# Side-chain replacements in a minibinder against a fimbrial-type adhesion protein

The target is a fimbrial-type adhesion domain-containing protein from Pseudomonadota.

Target sequence: MMSVSVTSTAITTLACTTPDVIVPLGSHAATEMGSMGSTTVAVNFHISMNNCPAGLGTGIGGITTVLPAIQYRIDAATTVANSAQSVVTLDSSSSATGVGVQLLDGNGAVMPLATYKTFSGYDTTNGGSYIIPFKARYYRTGNITPGSANTSMTFTMLYQ

Starting binder sequence: GKYSKDDDVTISFREVSDNKVIIDINGQYRIEIPKDSNVEYSFNPDTNILRIIIDGEEFEIPLKKKYIKFQ

Predicted complex (target, then binder):
């Protein structure tokens, strides 16, 4: 009596793939921002969410998981310079002073930090790949001295 | 609910019905499982991957922060 059965262990990833994003804001003269709250021209960018799972498929432990929404939020990785305008400070390696970076949504409205928003394009039946459009710009926060002006934010996704 | 005290990972369990619980992982993943499921987990800080085992099935959950870098 001999029976051979090979069962492979599968590892399932339960998240979209979301690459890091580099947003070049460009070189700007201080004269472009003549007063407090002045900004540079906004730069468009987007975050890609690749291969998002369906919300109505077989889930963990063999049960059907219902994920009716994908939510996302963006947080400062540095100090928040102006919470109402979603302006963050430059990172500690930057040499410029008097500027921060302002986050806007794809329509140019202020994008609140540390706040979950529902992604409206999620196809719960099929899943898929999506983008979320944004804009960003330098924002004057004080007396400007020239130098490098870099910062970062984090993107967090919530499956519900 | 219950909480894990791992410095790099926060996992909580919340009952939602007579036979279901939700696992919340770092406020990023909310996963509904049977209340009587066996749950084990381990976190690899070198890769930032949480491995979670639910009733013998193994899943990977990458907890690496995703960055938007402005320059």
């Amino acid at each position: 009596m001999m029976s051979v059965s090979v069962t492979s262990t599968a590892i399932t990833t339960l998240a979209c793939t979301t690459p890091d994003v580099i947003v070049p804001l460009g070189s700007h003269a201080a004269t472009e921002m003549g007063s407090m709250g002045s900004t540079t021209v906004a730069v468009n960018f987007h975050i890609s969410m690749n291969n998002c799972p369906a919300g109505l498929g077989t889930g963990i432990g063999g049960i059907t998981t219902v994920l009716p929404a994908i939510q996302y939020r963006i947080d400062a990785a540095t100090t928040v310079a102006n919470s109402a305008q979603s302006v963050v400070t430059l990172d500690s390696s930057s040499s410029a002073t008097g500027v921060g970076v302002q986050l806007l949504d794809g329509n140019g409205a202020v994008m609140p930090l540390a706040t979950y928003k529902t992604f409206s394009g999620y196809d719960t039946t099929n899943g898929g790949s999506y983008i979320i459009p944004f804009k960003a710009r330098y924002y004057r926060t004080g007396n400007i001295t020239p130098g490098s002006a870099n910062t970062s934010m984090t993107f967090t996704m919530l499956y519900q | 609910g219950k909480y894990s005290k791992d410095d790099d990972v926060t996992i909580s369990f919340r009952e939602v019905s007579d036979n279901k619980v939700i696992i919340d992982i770092n406020g990023q993943y909310r996963i509904e499982i049977p209340k009587d499921s066996n749950v084990e987990y381990s976190f690899n800080p070198d890769t930032n991957i949480l491995r979670i085992i639910i009733d013998g099935e193994e899943f990977e959950i990458p907890l690496k922060k995703k960055y938007i870098k402005f320059q």

All structures and effects on binding described here come from computational prediction and are at best reasonable guesses, since nothing has been measured.

## Trial 1: p.Lys65Ile and p.Lys66Gly

Binder Lys65, in a loop, rests against target Thr154. Binder Lys66, in the final strand, touches target Thr18 and forms a backbone hydrogen bond with target Phe155.

Computed binding goes up, and this design becomes the incumbent. Ile65 keeps the lysine's contact, while Gly66 retains only the backbone bond. Further along, binder Ile68 trades target Ile47 for Phe155. Removing a side chain may let the strand settle more comfortably, although neither replacement can be credited alone.

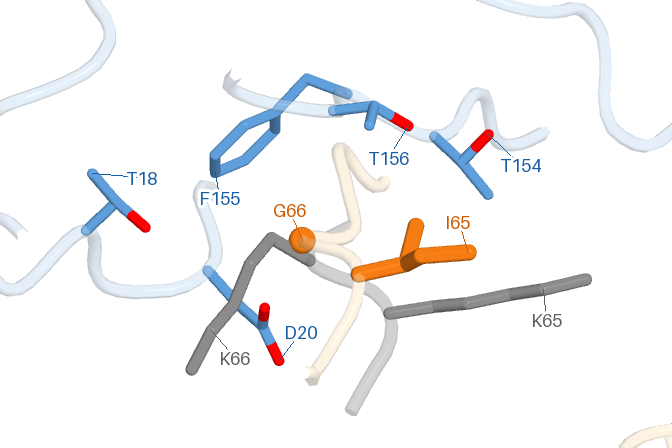
Replacements p.Lys65Ile and p.Lys66Gly near target Thr18, Thr154 and Phe155, with old side chains in gray, new ones in orange and target residues in blue. In every panel, a dashed line is a polar contact in that particular model; the description keeps to bonds found in a majority of the models.

## Trial 2: p.Ile31Tyr, p.Ile65Lys and p.Gln71Asn

Binder Ile31, in the third strand, has no lasting target contact, and binder Ile65 touches target Thr154. The binder's terminal Gln71 lies against target Ile22 and pairs through its backbone with target Val23 and Leu25.

Predicted affinity rises, so all three replacements enter the incumbent. Tyr31 reaches target Leu14 and Thr65 and hydrogen-bonds to the Leu14 backbone. The restored Lys65 keeps its contact, and Asn71 keeps the pairing but leaves target Ile22. The tyrosine's longer reach is a plausible source of the gain.

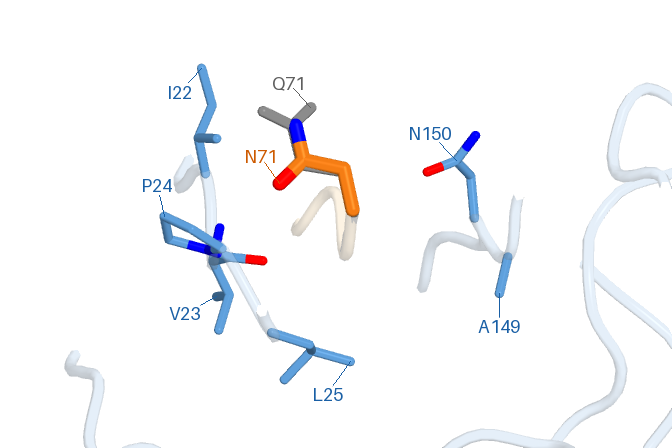
Replacement p.Gln71Asn beside target Ile22, Val23 and Leu25.

## Trial 3: p.Tyr29Leu and p.Glu57Leu

Binder Tyr29, in the third strand, contacts target Ala15 and Tyr159. Binder Glu57, in the sixth, lies against target Gly61 and hydrogen-bonds to its backbone.

The pair is predicted to be damaging, and the incumbent stands. Leu29 retains only target Tyr159, and Leu57 moves to target Ile60. Leucine lacks both the ring's breadth and a polar tip, which may explain the lost contacts.

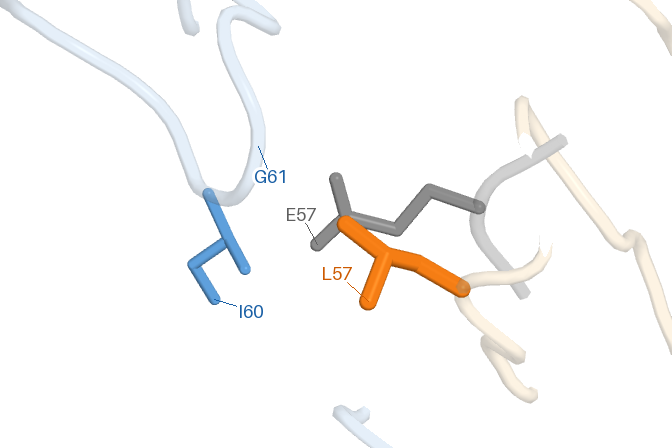
Replacement p.Glu57Leu near target Ile60 and Gly61.

## Trial 4: p.Gln28Ile and p.Ile61Leu

Binder Gln28 touches target Thr156 and hydrogen-bonds to the backbone of target Met157 and Tyr159. Binder Ile61, in the sixth strand, sits against target Leu14.

This variant is expected to be a weaker binder and is set aside. Ile28 engages only target Tyr159. Leu61 merely grazes target Leu14, and binder Glu60 loses its backbone bond to that residue. Even a move between isomers may loosen the neighboring strand pairing.

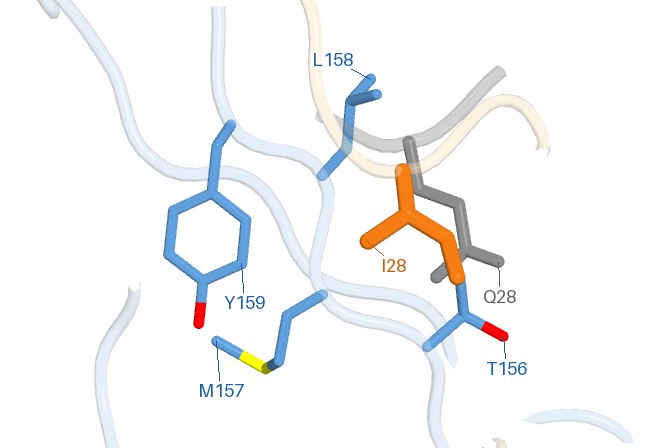
Replacement p.Gln28Ile alongside target Thr156, Met157 and Tyr159.

## Trial 5: p.Tyr31Leu, p.Ile68Phe and p.Phe70Trp

Binder Tyr31 contacts target Leu14 and Thr65. In the final strand, binder Ile68 fits among target Val21, Phe45, Ile74 and Phe155, while binder Phe70 occupies a pocket lined by target Val23, Leu25, Phe45, Val101, Ala136 and Met153.

Computed binding goes down, leaving the incumbent in place. Phe68 additionally reaches target Ile47 and Phe134, and Trp70 keeps the same neighbors. Leu31 loses target Leu14, hydrogen bond included. That loss could be responsible, as could crowding by the larger rings.

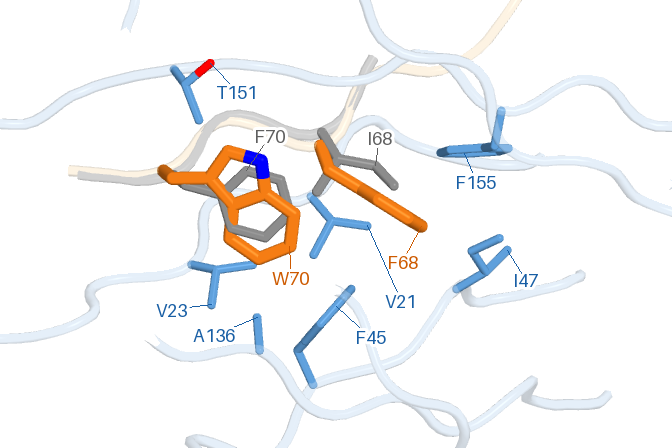
Replacements p.Ile68Phe and p.Phe70Trp among target Val21, Val23, Phe45, Ile47 and Phe155.

## Trial 6: p.Ile33Asp and p.Glu57Asp

Binder Ile33, in the third strand, brushes target Gly62 and Ile63. Binder Glu57 hydrogen-bonds to the backbone of target Gly61.

Predicted affinity falls, and neither replacement is kept. Asp33 has only a glancing contact with target Ile63, and Asp57 with target Ile60. Aspartate is probably too short to preserve the bond from position 57, and its charge is a poor match for these greasy neighbors.

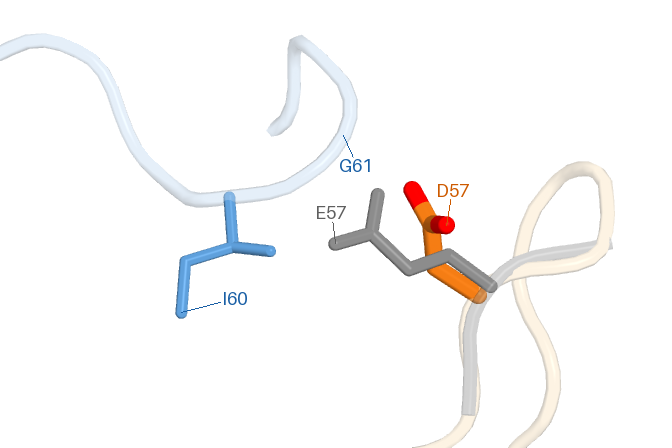
Replacement p.Glu57Asp near target Ile60 and Gly61.

## Trial 7: p.Tyr29Trp and p.Glu32Asp

Binder Tyr29 lies against target Ala15 and Tyr159. Binder Glu32, in the same strand, touches target Thr65 and pairs with its backbone.

The result is expected to be a weaker binder than the incumbent, which remains. Trp29 hydrogen-bonds to the backbone of target Leu14, but binder Tyr31 stops doing so, and Asp32 loses its backbone pairing. The new bond seems only to take the place of an existing one.

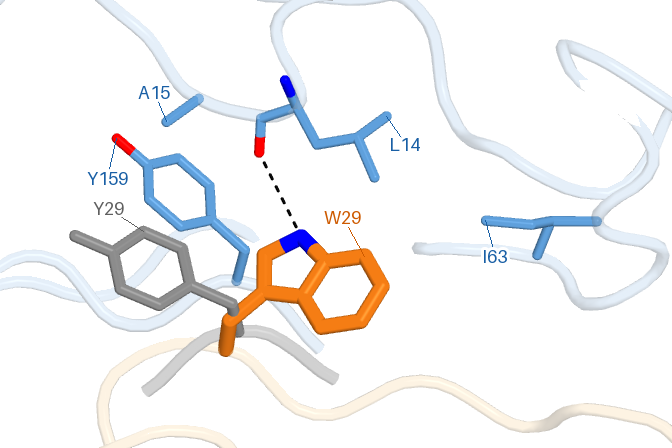
Replacement p.Tyr29Trp near target Leu14, Ala15 and Tyr159.

## Trial 8: p.Gly66Asn and p.Lys69Arg

Both binder residues engage the target through backbone hydrogen bonds alone, Gly66 with Phe155 and Lys69 with Val21 and Val23.

Together the replacements are predicted to be damaging, and they are dropped. Asn66 adds a hydrogen bond to target Thr18, while Arg69 finds no new partner. Far from both, binder Glu57 and Phe59 lose touch with target Gly61. The local contacts do not explain the decline.

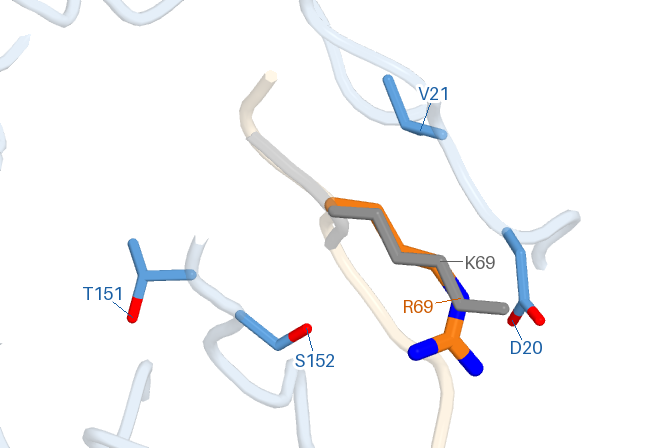
Replacement p.Lys69Arg near target Asp20, Val21 and Ser152.

## Trial 9: p.Tyr31Phe and p.Ile68Val

Binder Tyr31 touches target Leu14 and Thr65, with a hydrogen bond to the former's backbone. Binder Ile68 nestles among target Val21, Phe45, Ile74 and Phe155.

With both side chains trimmed, computed binding goes down and the incumbent holds. Phe31 keeps its neighbors but lacks the hydroxyl for the bond, and Val68 no longer reaches target Ile74. Valine may underfill the site, though either loss could matter.

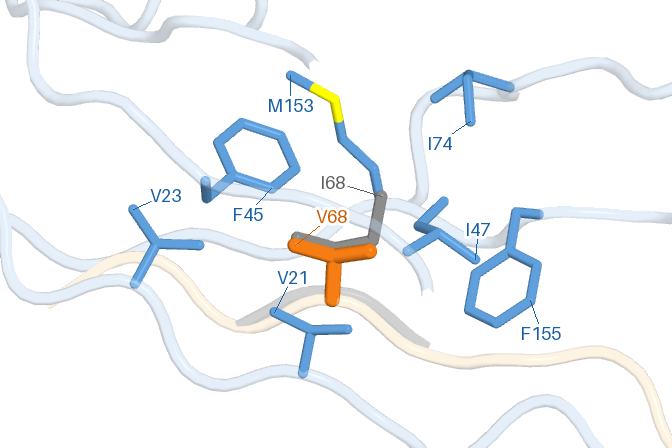
Replacement p.Ile68Val among target Val21, Phe45, Ile74 and Phe155.

## Trial 10: p.Lys20Arg, p.Tyr31Phe and p.Tyr67Asp

Binder Lys20, in the second strand, hydrogen-bonds to target Thr64, and binder Tyr31 contacts target Leu14 and Thr65. Binder Tyr67, in the final strand, lies against target Asp20 and Thr154.

Predicted affinity falls, so the variant is discarded. Arg20 preserves its bond, whereas Phe31 exchanges its partners for target Ile63. Asp67 loses target Thr154 and places a negative charge beside target Asp20, making repulsion a likely contributor.

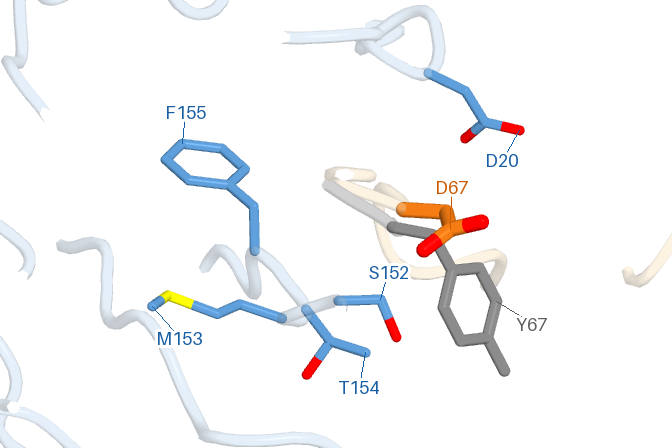
Replacement p.Tyr67Asp near target Asp20, Ser152 and Thr154.

## Trial 11: p.Arg30Ile and p.Phe70Asn

Binder Arg30, in the third strand, touches target Leu158 and hydrogen-bonds to target Gln160. Binder Phe70 fills the hydrophobic pocket around target Val23, Phe45 and Val101.

This combination is predicted to be damaging and goes no further. Ile30 loses both the leucine contact and that bond. Asn70 hydrogen-bonds to target Tyr138 and the backbone of target Ala149 and Thr151, but leaves most of the pocket wall untouched. Polar bonds probably cannot repay the lost burial of a ring.

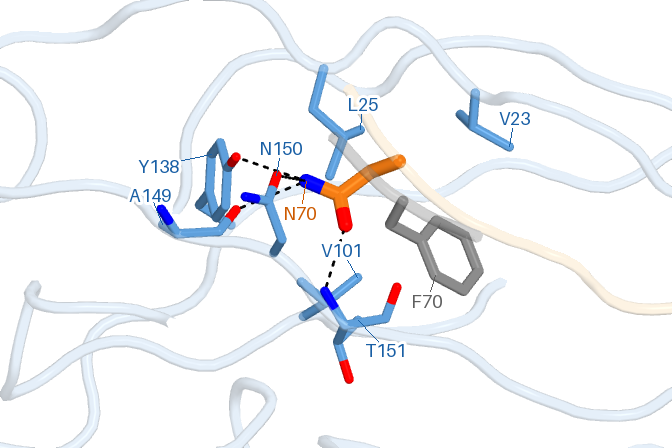
Replacement p.Phe70Asn among target Val23, Leu25, Tyr138, Ala149 and Thr151.

## Trial 12: p.Glu60Ser and p.Gly66Asn

Binder Glu60, in the sixth strand, rests on target Ile11 and pairs with the backbone of target Thr12 and Leu14. Binder Gly66 pairs with target Phe155.

Computed binding goes down, and the incumbent is retained. Ser60 gains a hydrogen bond to target Thr13 but leaves target Ile11. Asn66 again bonds to target Thr18, while binder Tyr67 loses its side-chain contact with target Asp20. Asparagine's presence in both this trial and trial 8 suggests a cost at position 66, without isolating it.

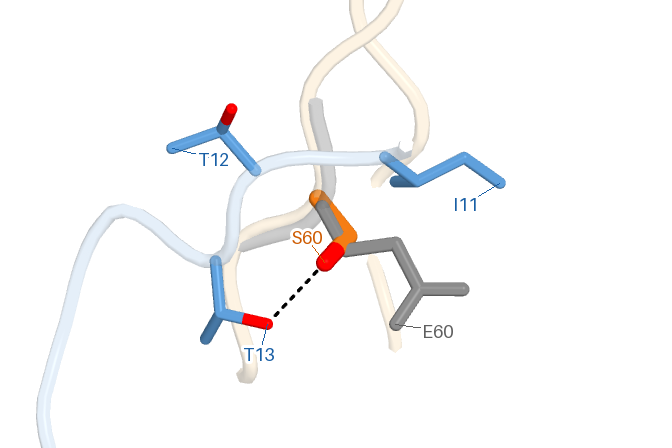
Replacement p.Glu60Ser beside target Ile11, Thr12 and Thr13.

## Trial 13: p.Ile33Gln and p.Asn71Ile

Binder Ile33 skims target Gly62 and Ile63, and binder Asn71 makes only backbone bonds, to target Val23 and Leu25.

A weaker binder is expected, so neither replacement carries forward. Gln33 sits more firmly against target Ile63, and Ile71 adds target Ile22, Pro24 and Asn150. These gains do not account for the outcome, though losses elsewhere might, including binder Tyr31's hydrogen bond to target Leu14.

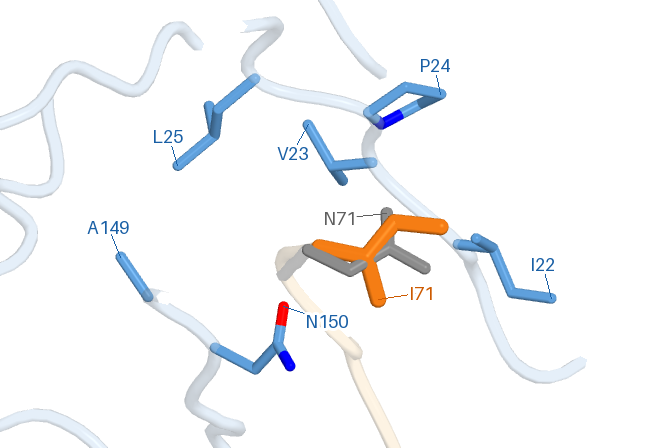
Replacement p.Asn71Ile near target Ile22, Pro24 and Asn150.

## Trial 14: p.Arg51Gly, p.Glu58Tyr and p.Phe59Leu

Binder Arg51, in the fifth strand, and Glu58, in the sixth, only graze target Ile11, the glutamate also brushing target Thr12. Binder Phe59 spans target Thr12, Leu14, Ile60, Gly61 and Ile63.

Predicted affinity falls, and the incumbent is unchanged. Gly51 has no stable contact, Tyr58 reaches target Val6, and Leu59 loses target Gly61 and Ile63. Binder Glu60 and Ile61 also loosen from target Leu14. Leucine may be too small to bridge these target loops, and glycine may destabilize its own strand.

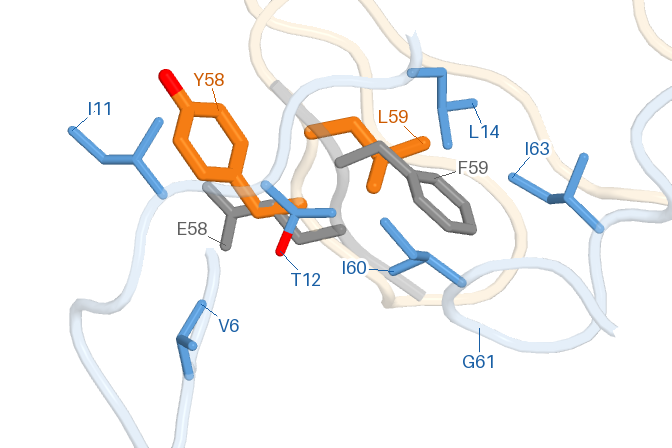
Replacements p.Glu58Tyr and p.Phe59Leu near target Val6, Thr12, Leu14, Ile60 and Ile63.

## Trial 15: p.Ile61Met and p.Lys69Arg

Binder Ile61 sits against target Leu14. Binder Lys69 pairs with the backbone of target Val21 and Val23, but its side chain has no partner.

Computed binding goes up sharply, and this design becomes the incumbent. Met61 keeps its leucine contact, while Arg69 adds a salt bridge with target Asp91 and a hydrogen bond to target Ser152. Binder Tyr31 loses its bond to target Leu14, so that bond appears dispensable here. Arginine's broad, charged tip plausibly helps, but it made neither new interaction in trial 8. Its benefit may therefore depend on having Met61 or Gly66 in the binder.

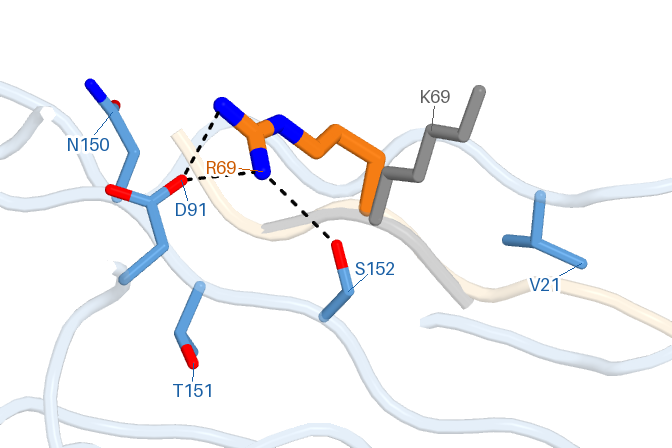
Replacement p.Lys69Arg near target Asp91 and Ser152.

## Trial 16: p.Lys20Tyr and p.Arg69Val

In the new incumbent, binder Lys20 lightly touches target Ile63 and Thr64. Binder Arg69 engages target Asp91 and Ser152.

Predicted affinity falls steeply, and both replacements are rejected. Tyr20 settles against target Thr64, but Val69 keeps only the backbone pairing. Binder Tyr67 also loses its hydrogen bond to target Ser152, and binder Met61 parts from target Leu14. The drop is consistent with an important polar network around position 69, although the tyrosine may share the blame.

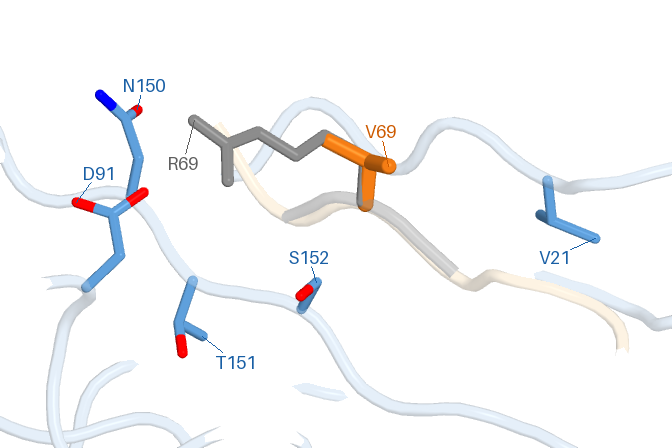
Replacement p.Arg69Val near target Val21, Asp91 and Ser152.

## Trial 17: p.Tyr29His, p.Glu60Asn and p.Phe70Tyr

Binder Tyr29 touches target Leu14, Ala15 and Tyr159. Binder Glu60 now hydrogen-bonds to target Thr13, and binder Phe70 remains in its hydrophobic pocket.

The set is predicted to be damaging and is not adopted. His29 gives up target Ala15 but bonds to the backbone of target Leu14, while Asn60 loses the threonine bond. Tyr70 keeps the same neighbors, yet its hydroxyl finds no target partner, which may be costly in so nonpolar a site.

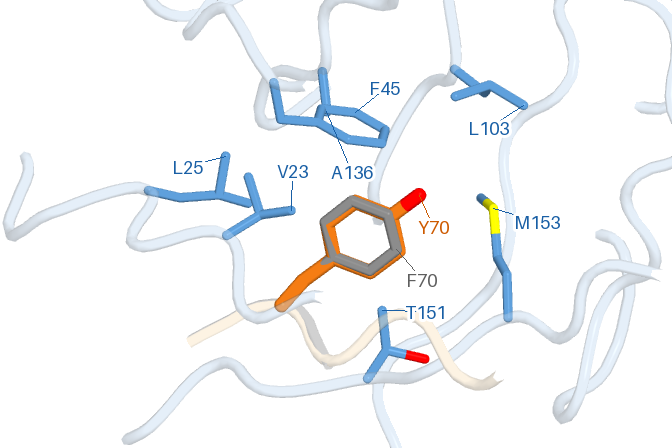
Replacement p.Phe70Tyr among target Val23, Leu25, Phe45, Ala136 and Met153.

## Trial 18: p.Ile33Trp and p.Tyr67Ile

Binder Ile33 has slight contact with target Ile60 and Ile63. Binder Tyr67 lies against target Asp20 and Ser152, hydrogen-bonding to the serine.

This variant is expected to be a far weaker binder, so the incumbent stays. Trp33 leans on target Ile63. Ile67 keeps its backbone bonds but loses target Ser152, as does binder Phe70, and binder Ile68 loses target Val21. Tyrosine may help seat the whole final strand, though the bulky tryptophan could also do harm.

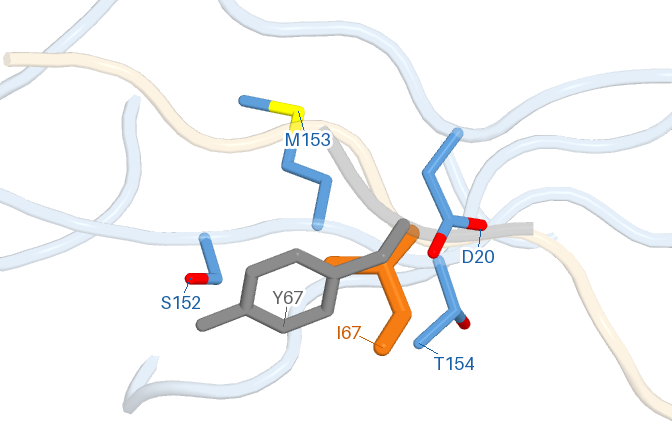
Replacement p.Tyr67Ile near target Asp20 and Ser152.

## Trial 19: p.Glu58Asn and p.Gly66Arg

Binder Glu58 touches target Ile11 and pairs with the backbone of target Thr12. Binder Gly66 pairs with target Phe155.

Computed binding goes down markedly, and the incumbent prevails. Asn58 preserves its contacts, and Arg66 gains a salt bridge with target Asp20 and a hydrogen bond to the backbone of target Thr18. However, the binder moves on the target, and binder Gln28 loses its backbone pairing with target Tyr159. A side chain at position 66 may win local bonds at the expense of the overall fit.

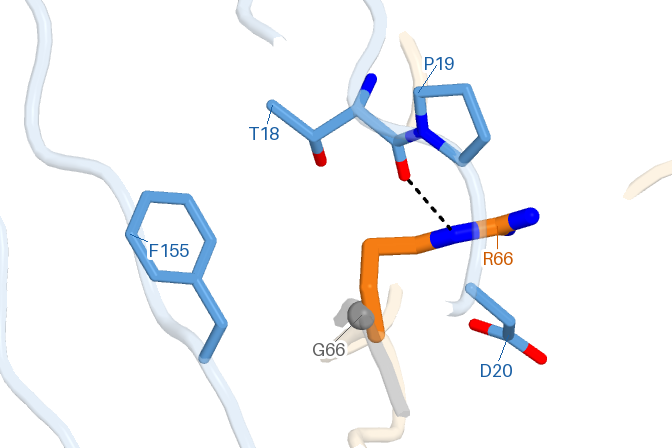
Replacement p.Gly66Arg near target Thr18, Asp20 and Phe155.

## The final design

The best design overall comes from trial 15 and carries p.Ile31Tyr, p.Ile61Met, p.Lys66Gly, p.Lys69Arg and p.Gln71Asn. It is expected to be a far stronger binder than the starting design, and its interface is modelled with confidence.

Final binder sequence: GKYSKDDDVTISFREVSDNKVIIDINGQYRYEIPKDSNVEYSFNPDTNILRIIIDGEEFEMPLKKGYIRFN

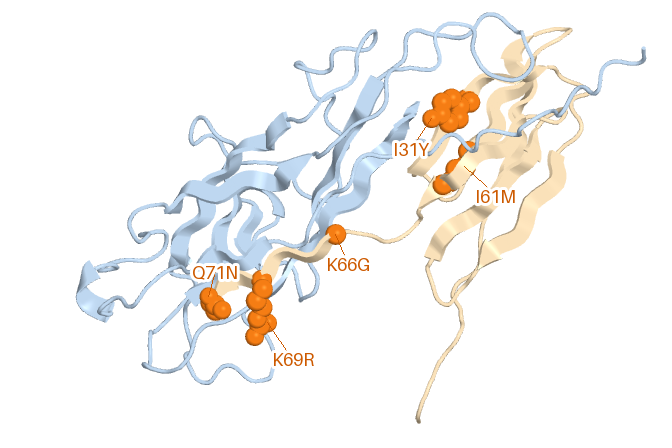
The whole final complex, with the target in pale blue, the binder in pale orange and side chains that differ from the start as orange spheres.

## What the target wants from a binder

The predictions favor a binder whose final strand, positions 66 to 71, pairs with the target backbone on both sides, along Val21 to Leu25 and Thr151 to Phe155. Binder Ile68 and Phe70 supply hydrophobic anchors, and variants with larger, smaller or more polar residues there all have lower predicted affinity. Between them, the favored residue is binder Arg69, reaching target Asp91 and Ser152, with Tyr67 also bonding to that serine. Glycine is preferred at binder position 66, and a short asparagine suffices at 71.

Elsewhere, binder positions 28 to 31 run along the target's last strand, and 58 to 62 follow target Ile11 to Ala15. Here the predictions favor aromatic rings at 29, 31 and 59, specifically tyrosine at the first two, and methionine at 61, all gathered around target Leu14. They also favor keeping the long polar side chains of binder Gln28, Arg30 and Glu60.

They disfavor a negative charge beside target Asp20, polar groups in the pocket holding binder Phe70, and extra side-chain contacts gained at the cost of backbone pairing. Because every trial combines replacements, each preference is an inference from the pattern of outcomes.